Mutating a minibinder against a MerR family regulator

The target is a MerR family transcriptional regulator from Alphaproteobacteria, possibly one domain of it: MTAATYSIRDLADAFDVSLRTLRFYEGRGLIAPQRRGNRRIYSSADRERLQRILQLARFDFSLSEIARLLLLDPASQTMQSALLTRLRELDDDIAARTKARNELRDILARKNLAEVA

The starting design is an 88-residue minibinder: VSFFFDQFDDAIEFVKFFGFDELAAALEELLAKAAGLGLDDFLNDLNDILKRFGRSYGDSEDFRFFYNYHASTLLRRIRRRLRRLRRR

The site is largely helical. The binder's helix 1 lies against target Arg20, Thr21, Arg23, Phe24 and Arg28, and reaches Ser62 and Ser64. Its helix 4 runs from a mostly nonpolar patch of the target, around Val17, Tyr25 and Leu54, toward an acidic region containing Asp60, Glu65, Glu89 and Asp93.

Nothing is measured in a laboratory here: structures and effects alike are computed predictions. Each variant is made from, and compared with, the best design so far, called the incumbent.

We begin with Arg83Ser. Near the end of helix 4, binder Arg83 forms a salt bridge with target Asp93 and rests against Ala96. The substitution is predicted to reduce affinity for the target, so the starting design stays. The variant cannot be placed reliably on the target, but serine, short and uncharged, presumably gives up the salt bridge.

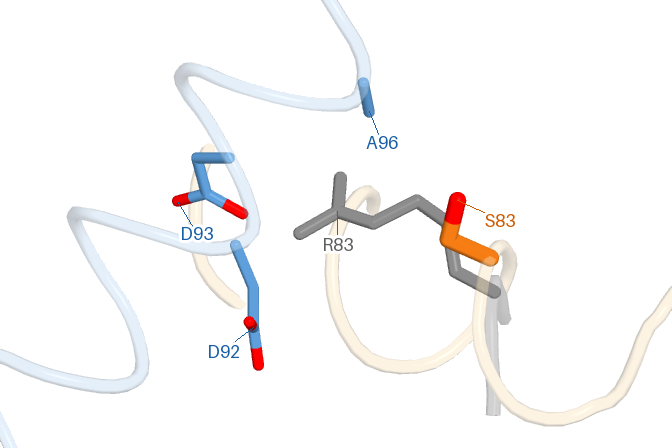
Arg83Ser, with the old side chain in gray, the new one in orange, and target Asp92, Asp93 and Ala96 in blue. These views use one predicted model apiece and draw its polar contacts as dashes; some don't hold up in repeat predictions, and the text doesn't count them.

Thr73Gly removes a helix 4 side chain that leans on Asp60, in a target loop. One would expect this variant to bind the target more tightly than the incumbent, and it is carried forward. Gly73 only grazes target Asp60, while binder Asp10 gains a contact with target Leu63. Glycine usually costs helix stability, so the benefit may come from letting the two proteins settle closer together.

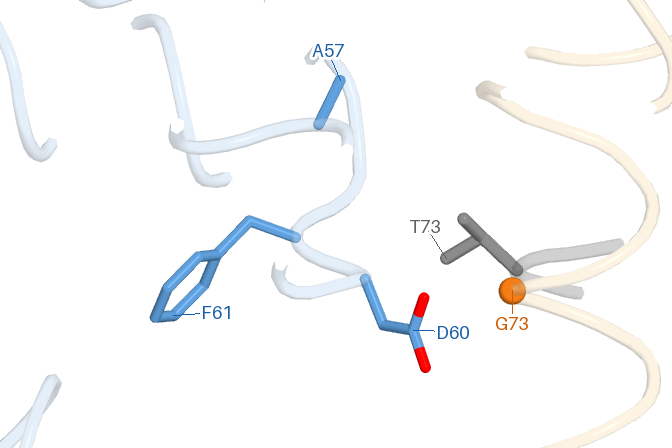
Thr73Gly beside target Ala57, Asp60 and Phe61.

Phe18Leu/Phe65Tyr/Arg77Val alters both contacting helices. In helix 1, Phe18 touches target Arg20, Thr21 and Phe24. In helix 4, Phe65 sits against target Val17, Thr21, Tyr25 and Leu54, while Arg77 pairs with target Glu65 and hydrogen-bonds to the Asp60 backbone. Modeling suggests that the combination greatly loosens binding, and it is dropped. No dependable arrangement emerges, and the loss cannot be divided among the three mutations.

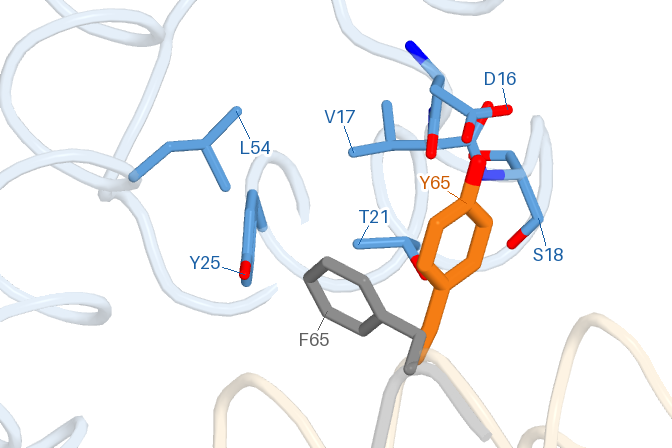
Phe65Tyr, from the triple variant, with target Asp16, Val17, Ser18, Thr21, Tyr25 and Leu54.

Phe18Tyr/Tyr69Glu/Arg83Phe revisits binder positions 18 and 83 and also changes Tyr69, which lies in helix 4 against target Leu54, Ala57 and Arg58. Going by the prediction, this variant probably binds far worse, and the incumbent stands. Its contacts are uncertain. A charge on a nonpolar surface, a lost salt bridge or a bulkier ring at 18 could each contribute.

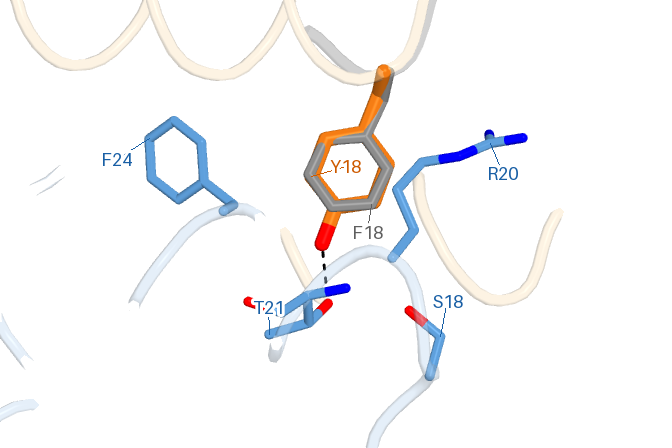
Phe18Tyr, from the triple variant, with target Ser18, Arg20, Thr21 and Phe24.

Phe17Trp enlarges a helix 1 ring that lies across target Arg20, Arg23 and Phe24. For this variant, predicted affinity stays about level, and Phe17 is retained. Tryptophan keeps the same neighbors and adds a hydrogen bond to the backbone of target Arg20, but binder Phe18 loses touch with target Phe24. The gain and the loss may cancel.

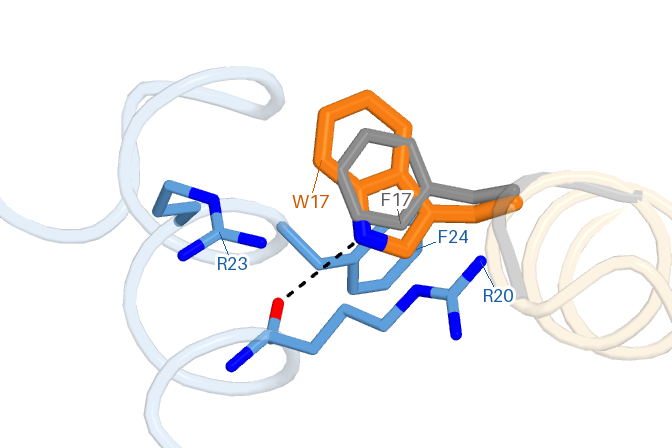
Phe17Trp against target Arg20, Arg23 and Phe24.

Arg80Lys exchanges one positive residue for another in helix 4, where Arg80 makes salt bridges with target Glu89 and Asp93, close to the target's like-charged Arg86. The substitution reduces computed affinity and is not kept. No trustworthy placement results. Charge alone seems insufficient here, perhaps because lysine spans two carboxylates less readily than arginine's broad guanidinium group.

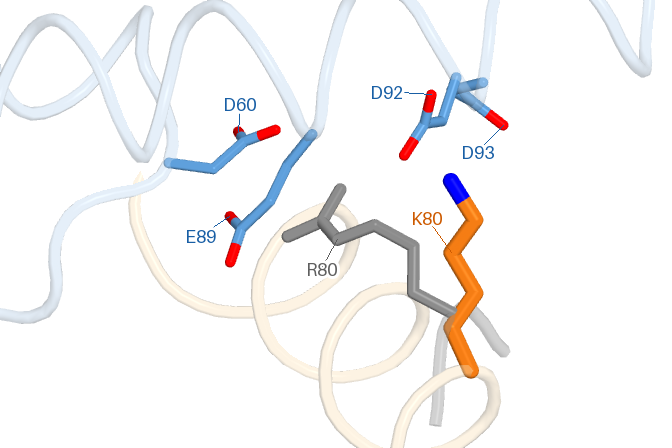
Arg80Lys among target Asp60, Glu89, Asp92 and Asp93.

Arg80His puts a shorter, mostly neutral ring in place of the same arginine, the partner of target Glu89 and Asp93. One would expect this variant to bind more weakly than the incumbent, which remains. The new contacts cannot be read with confidence; the likely cost is that, in this sequence, nothing makes up for the salt bridges.

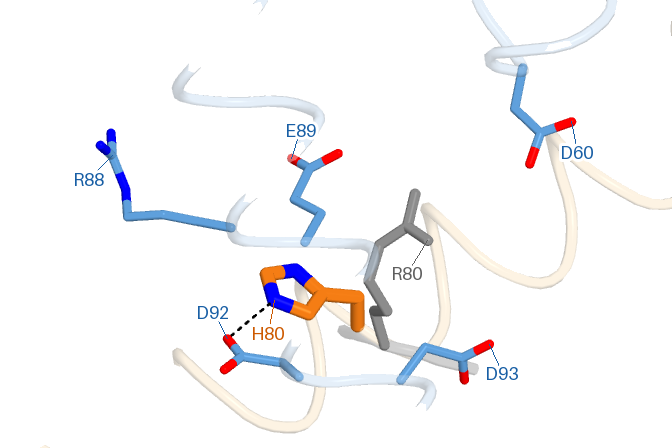
Arg80His among target Asp60, Arg88, Glu89, Asp92 and Asp93.

Phe65Tyr now appears alone, adding a hydroxyl to the helix 4 ring that meets target Val17, Thr21, Tyr25 and Leu54. The modeled complex suggests that it loosens binding, so Phe65 stays. The geometry is unresolved, but burying a hydroxyl in a largely nonpolar patch would plausibly be costly. The drop is smaller than for Phe18Leu/Phe65Tyr/Arg77Val, implying that at least one of the other two mutations adds to that loss.

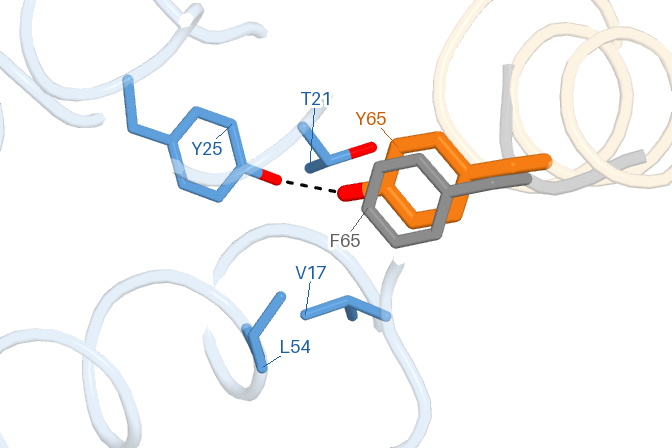
Phe65Tyr alone, with target Val17, Thr21, Tyr25 and Leu54.

Asp62Leu replaces a residue early in helix 4 that hydrogen-bonds to target Ser18. The variant is predicted to bind far worse and is set aside. It finds no well-defined position on the target. Leucine's side chain cannot accept a hydrogen bond, so this small polar contact may be an important anchor.

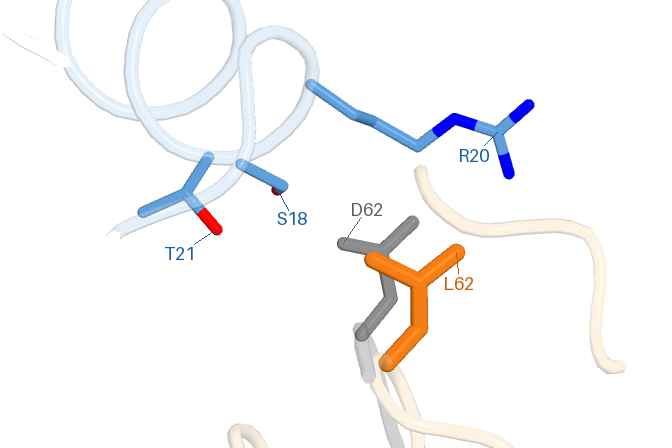
Asp62Leu near target Ser18, Arg20 and Thr21.

Glu13Ile changes a helix 1 residue that touches target Phe24 and Arg28 and forms a salt bridge with the latter. Modeled affinity relative to the incumbent stays roughly level, and Glu13 is kept. Isoleucine holds on to target Phe24 but lets go of Arg28. That salt bridge appears dispensable, possibly because binder Asp10 also pairs with the same arginine.

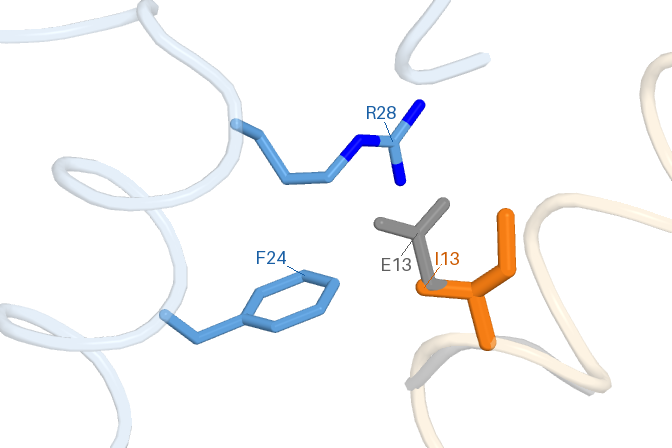
Glu13Ile beside target Phe24 and Arg28.

Phe17Met puts a flexible chain in place of the helix 1 ring over target Arg20, Arg23 and Phe24. The substitution sharply reduces predicted affinity and is discarded. There is no reliable structure to inspect. Since tryptophan is tolerated here, the position seems to need a flat aromatic face, which suits both arginine and phenylalanine neighbors.

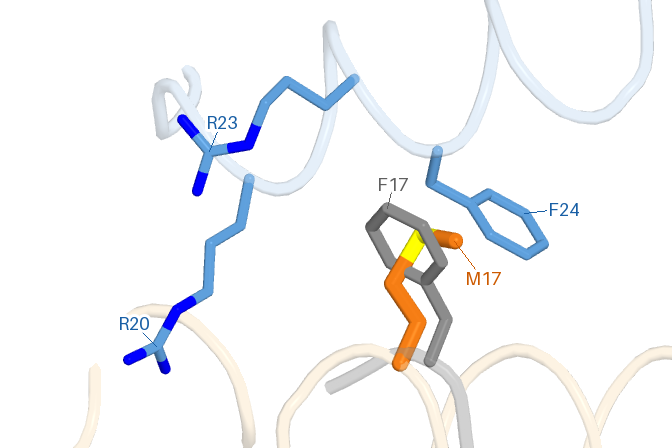
Phe17Met against target Arg20, Arg23 and Phe24.

Arg77Ile replaces the helix 4 arginine that engages target Glu65 and the backbone of Asp60, near target Arg86. One would expect weaker binding than with the incumbent, so Arg77 stays. Where the isoleucine would sit is unclear. Its side chain can make neither polar interaction, which probably outweighs any relief of repulsion from target Arg86.

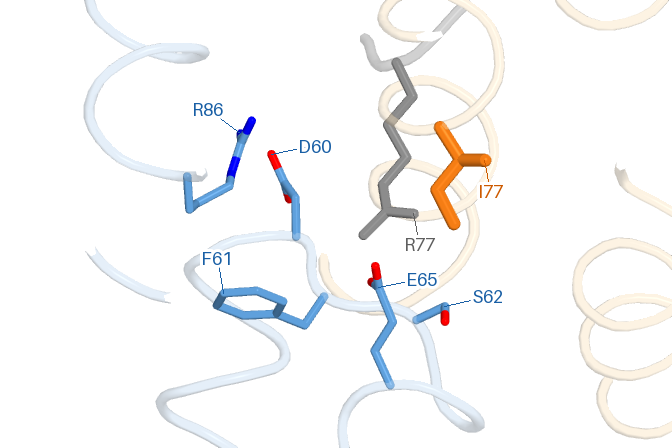
Arg77Ile with target Asp60, Phe61, Ser62, Glu65 and Arg86.

Glu13Leu/Phe17Met/Arg76Glu changes two helix 1 neighbors of target Phe24 and reverses the charge of Arg76, which pairs from helix 4 with target Asp60. Modeling suggests that this loosens binding greatly, and the incumbent is unchanged. No clear binding mode is found. Phe17Met alone could account for the loss; a glutamate facing target Asp60 may add repulsion, but that effect is not isolated.

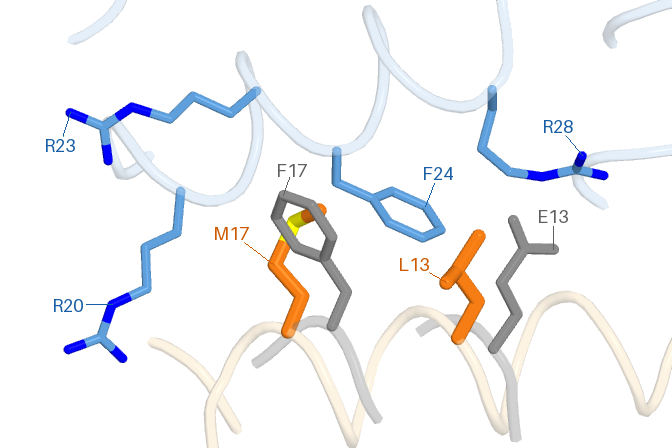
Phe17Met and Glu13Leu with target Arg20, Arg23, Phe24 and Arg28.

Phe18His places a smaller, polar ring at the helix 1 position touching target Arg20, Thr21 and Phe24. By the prediction, this variant probably binds far better, and it becomes the incumbent, with Gly73 retained. His18 still rests against target Arg20 and Phe24 and now hydrogen-bonds to Thr21, although binder Arg77 loses its bond to the backbone of target Asp60. The likely advantage is that histidine preserves ring packing while giving the threonine hydroxyl a partner.

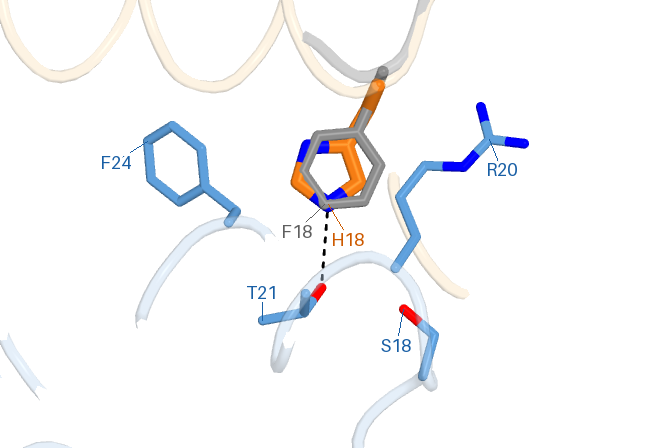
Phe18His with target Ser18, Arg20, Thr21 and Phe24.

Phe14Ser removes another helix 1 ring, one whose partner is target Phe24. For this variant, computed affinity falls steeply, so Phe14 stays. The complex is too uncertain to show new contacts. Serine presumably leaves a gap in the cluster of rings around target Phe24, and it may also destabilize the binder's own fold.

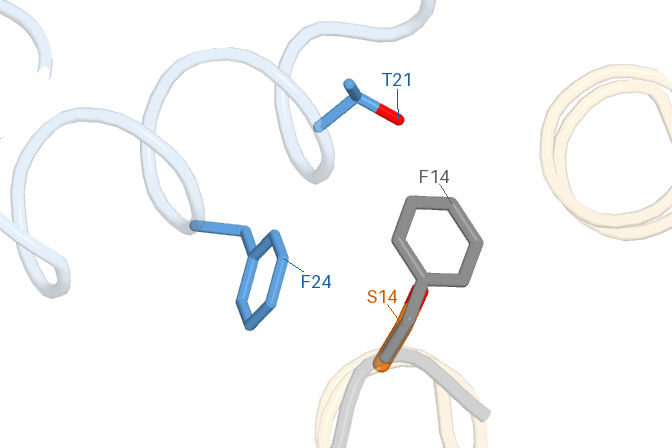
Phe14Ser near target Thr21 and Phe24.

Gln7His/Asp9Arg/Arg80His involves both helices. In helix 1, Gln7 touches target Ser62, and Asp9 has no consistent target contact; in helix 4, Arg80 bridges target Glu89 and Asp93. Together the substitutions are predicted to enhance affinity, and all three are carried forward. His7 still touches target Ser62, and Arg9 finds no lasting partner. His80 lies against target Glu89 and Asp92 and hydrogen-bonds to the latter. Binder Arg77 regains its backbone bond to target Asp60 and packs against that residue, while binder Arg76 comes near target Arg86.

Arg80His alone is unfavorable in the earlier incumbent, which lacks His18, so it may be either helped by its new context or outweighed by its companions. Asp9Arg could act through overall charge or helix stability. The contacts do not settle which mutation deserves the credit.

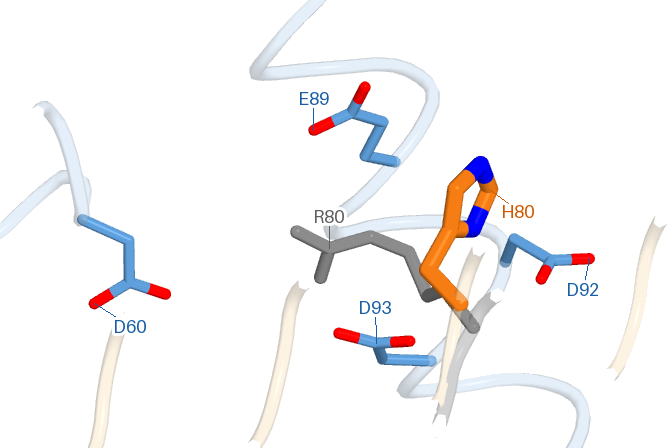
Arg80His, from the triple variant, with target Asp60, Glu89, Asp92 and Asp93.

The best design overall is Gln7His/Asp9Arg/Phe18His/Thr73Gly/Arg80His, which has a confidently modeled interface and is predicted to bind far better than the start. Its sequence is: VSFFFDHFRDAIEFVKFHGFDELAAALEELLAKAAGLGLDDFLNDLNDILKRFGRSYGDSEDFRFFYNYHASGLLRRIRHRLRRLRRR

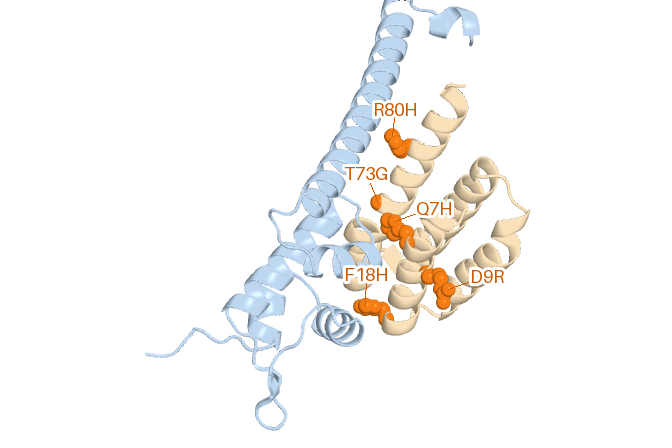
The whole final complex, with the target in pale blue, the binder in pale orange and the side chains that differ from the start as orange spheres.

On the binder's helix 1, the predictions favor rings around target Phe24: phenylalanine at 14, phenylalanine or tryptophan at 17, and above all histidine at 18, which also hydrogen-bonds to target Thr21. Serine at 14 and methionine at 17 are strongly disfavored, whereas position 13 accepts either glutamate or isoleucine.

On helix 4, they favor aspartate at 62 for target Ser18, phenylalanine at 65 for the nonpolar patch, and glycine over threonine at 73, opposite target Asp60. Toward the target's acidic region they favor arginine at 77 and 83. Binder Tyr69 and Arg76 also make contacts, though neither is tested alone. At 80, arginine does better than lysine or histidine as single changes, and histidine is supported only alongside the other final mutations. The changes to avoid on this helix, by these predictions, are adding a hydroxyl at 65, making 62 or 77 nonpolar, and shortening 83 to serine.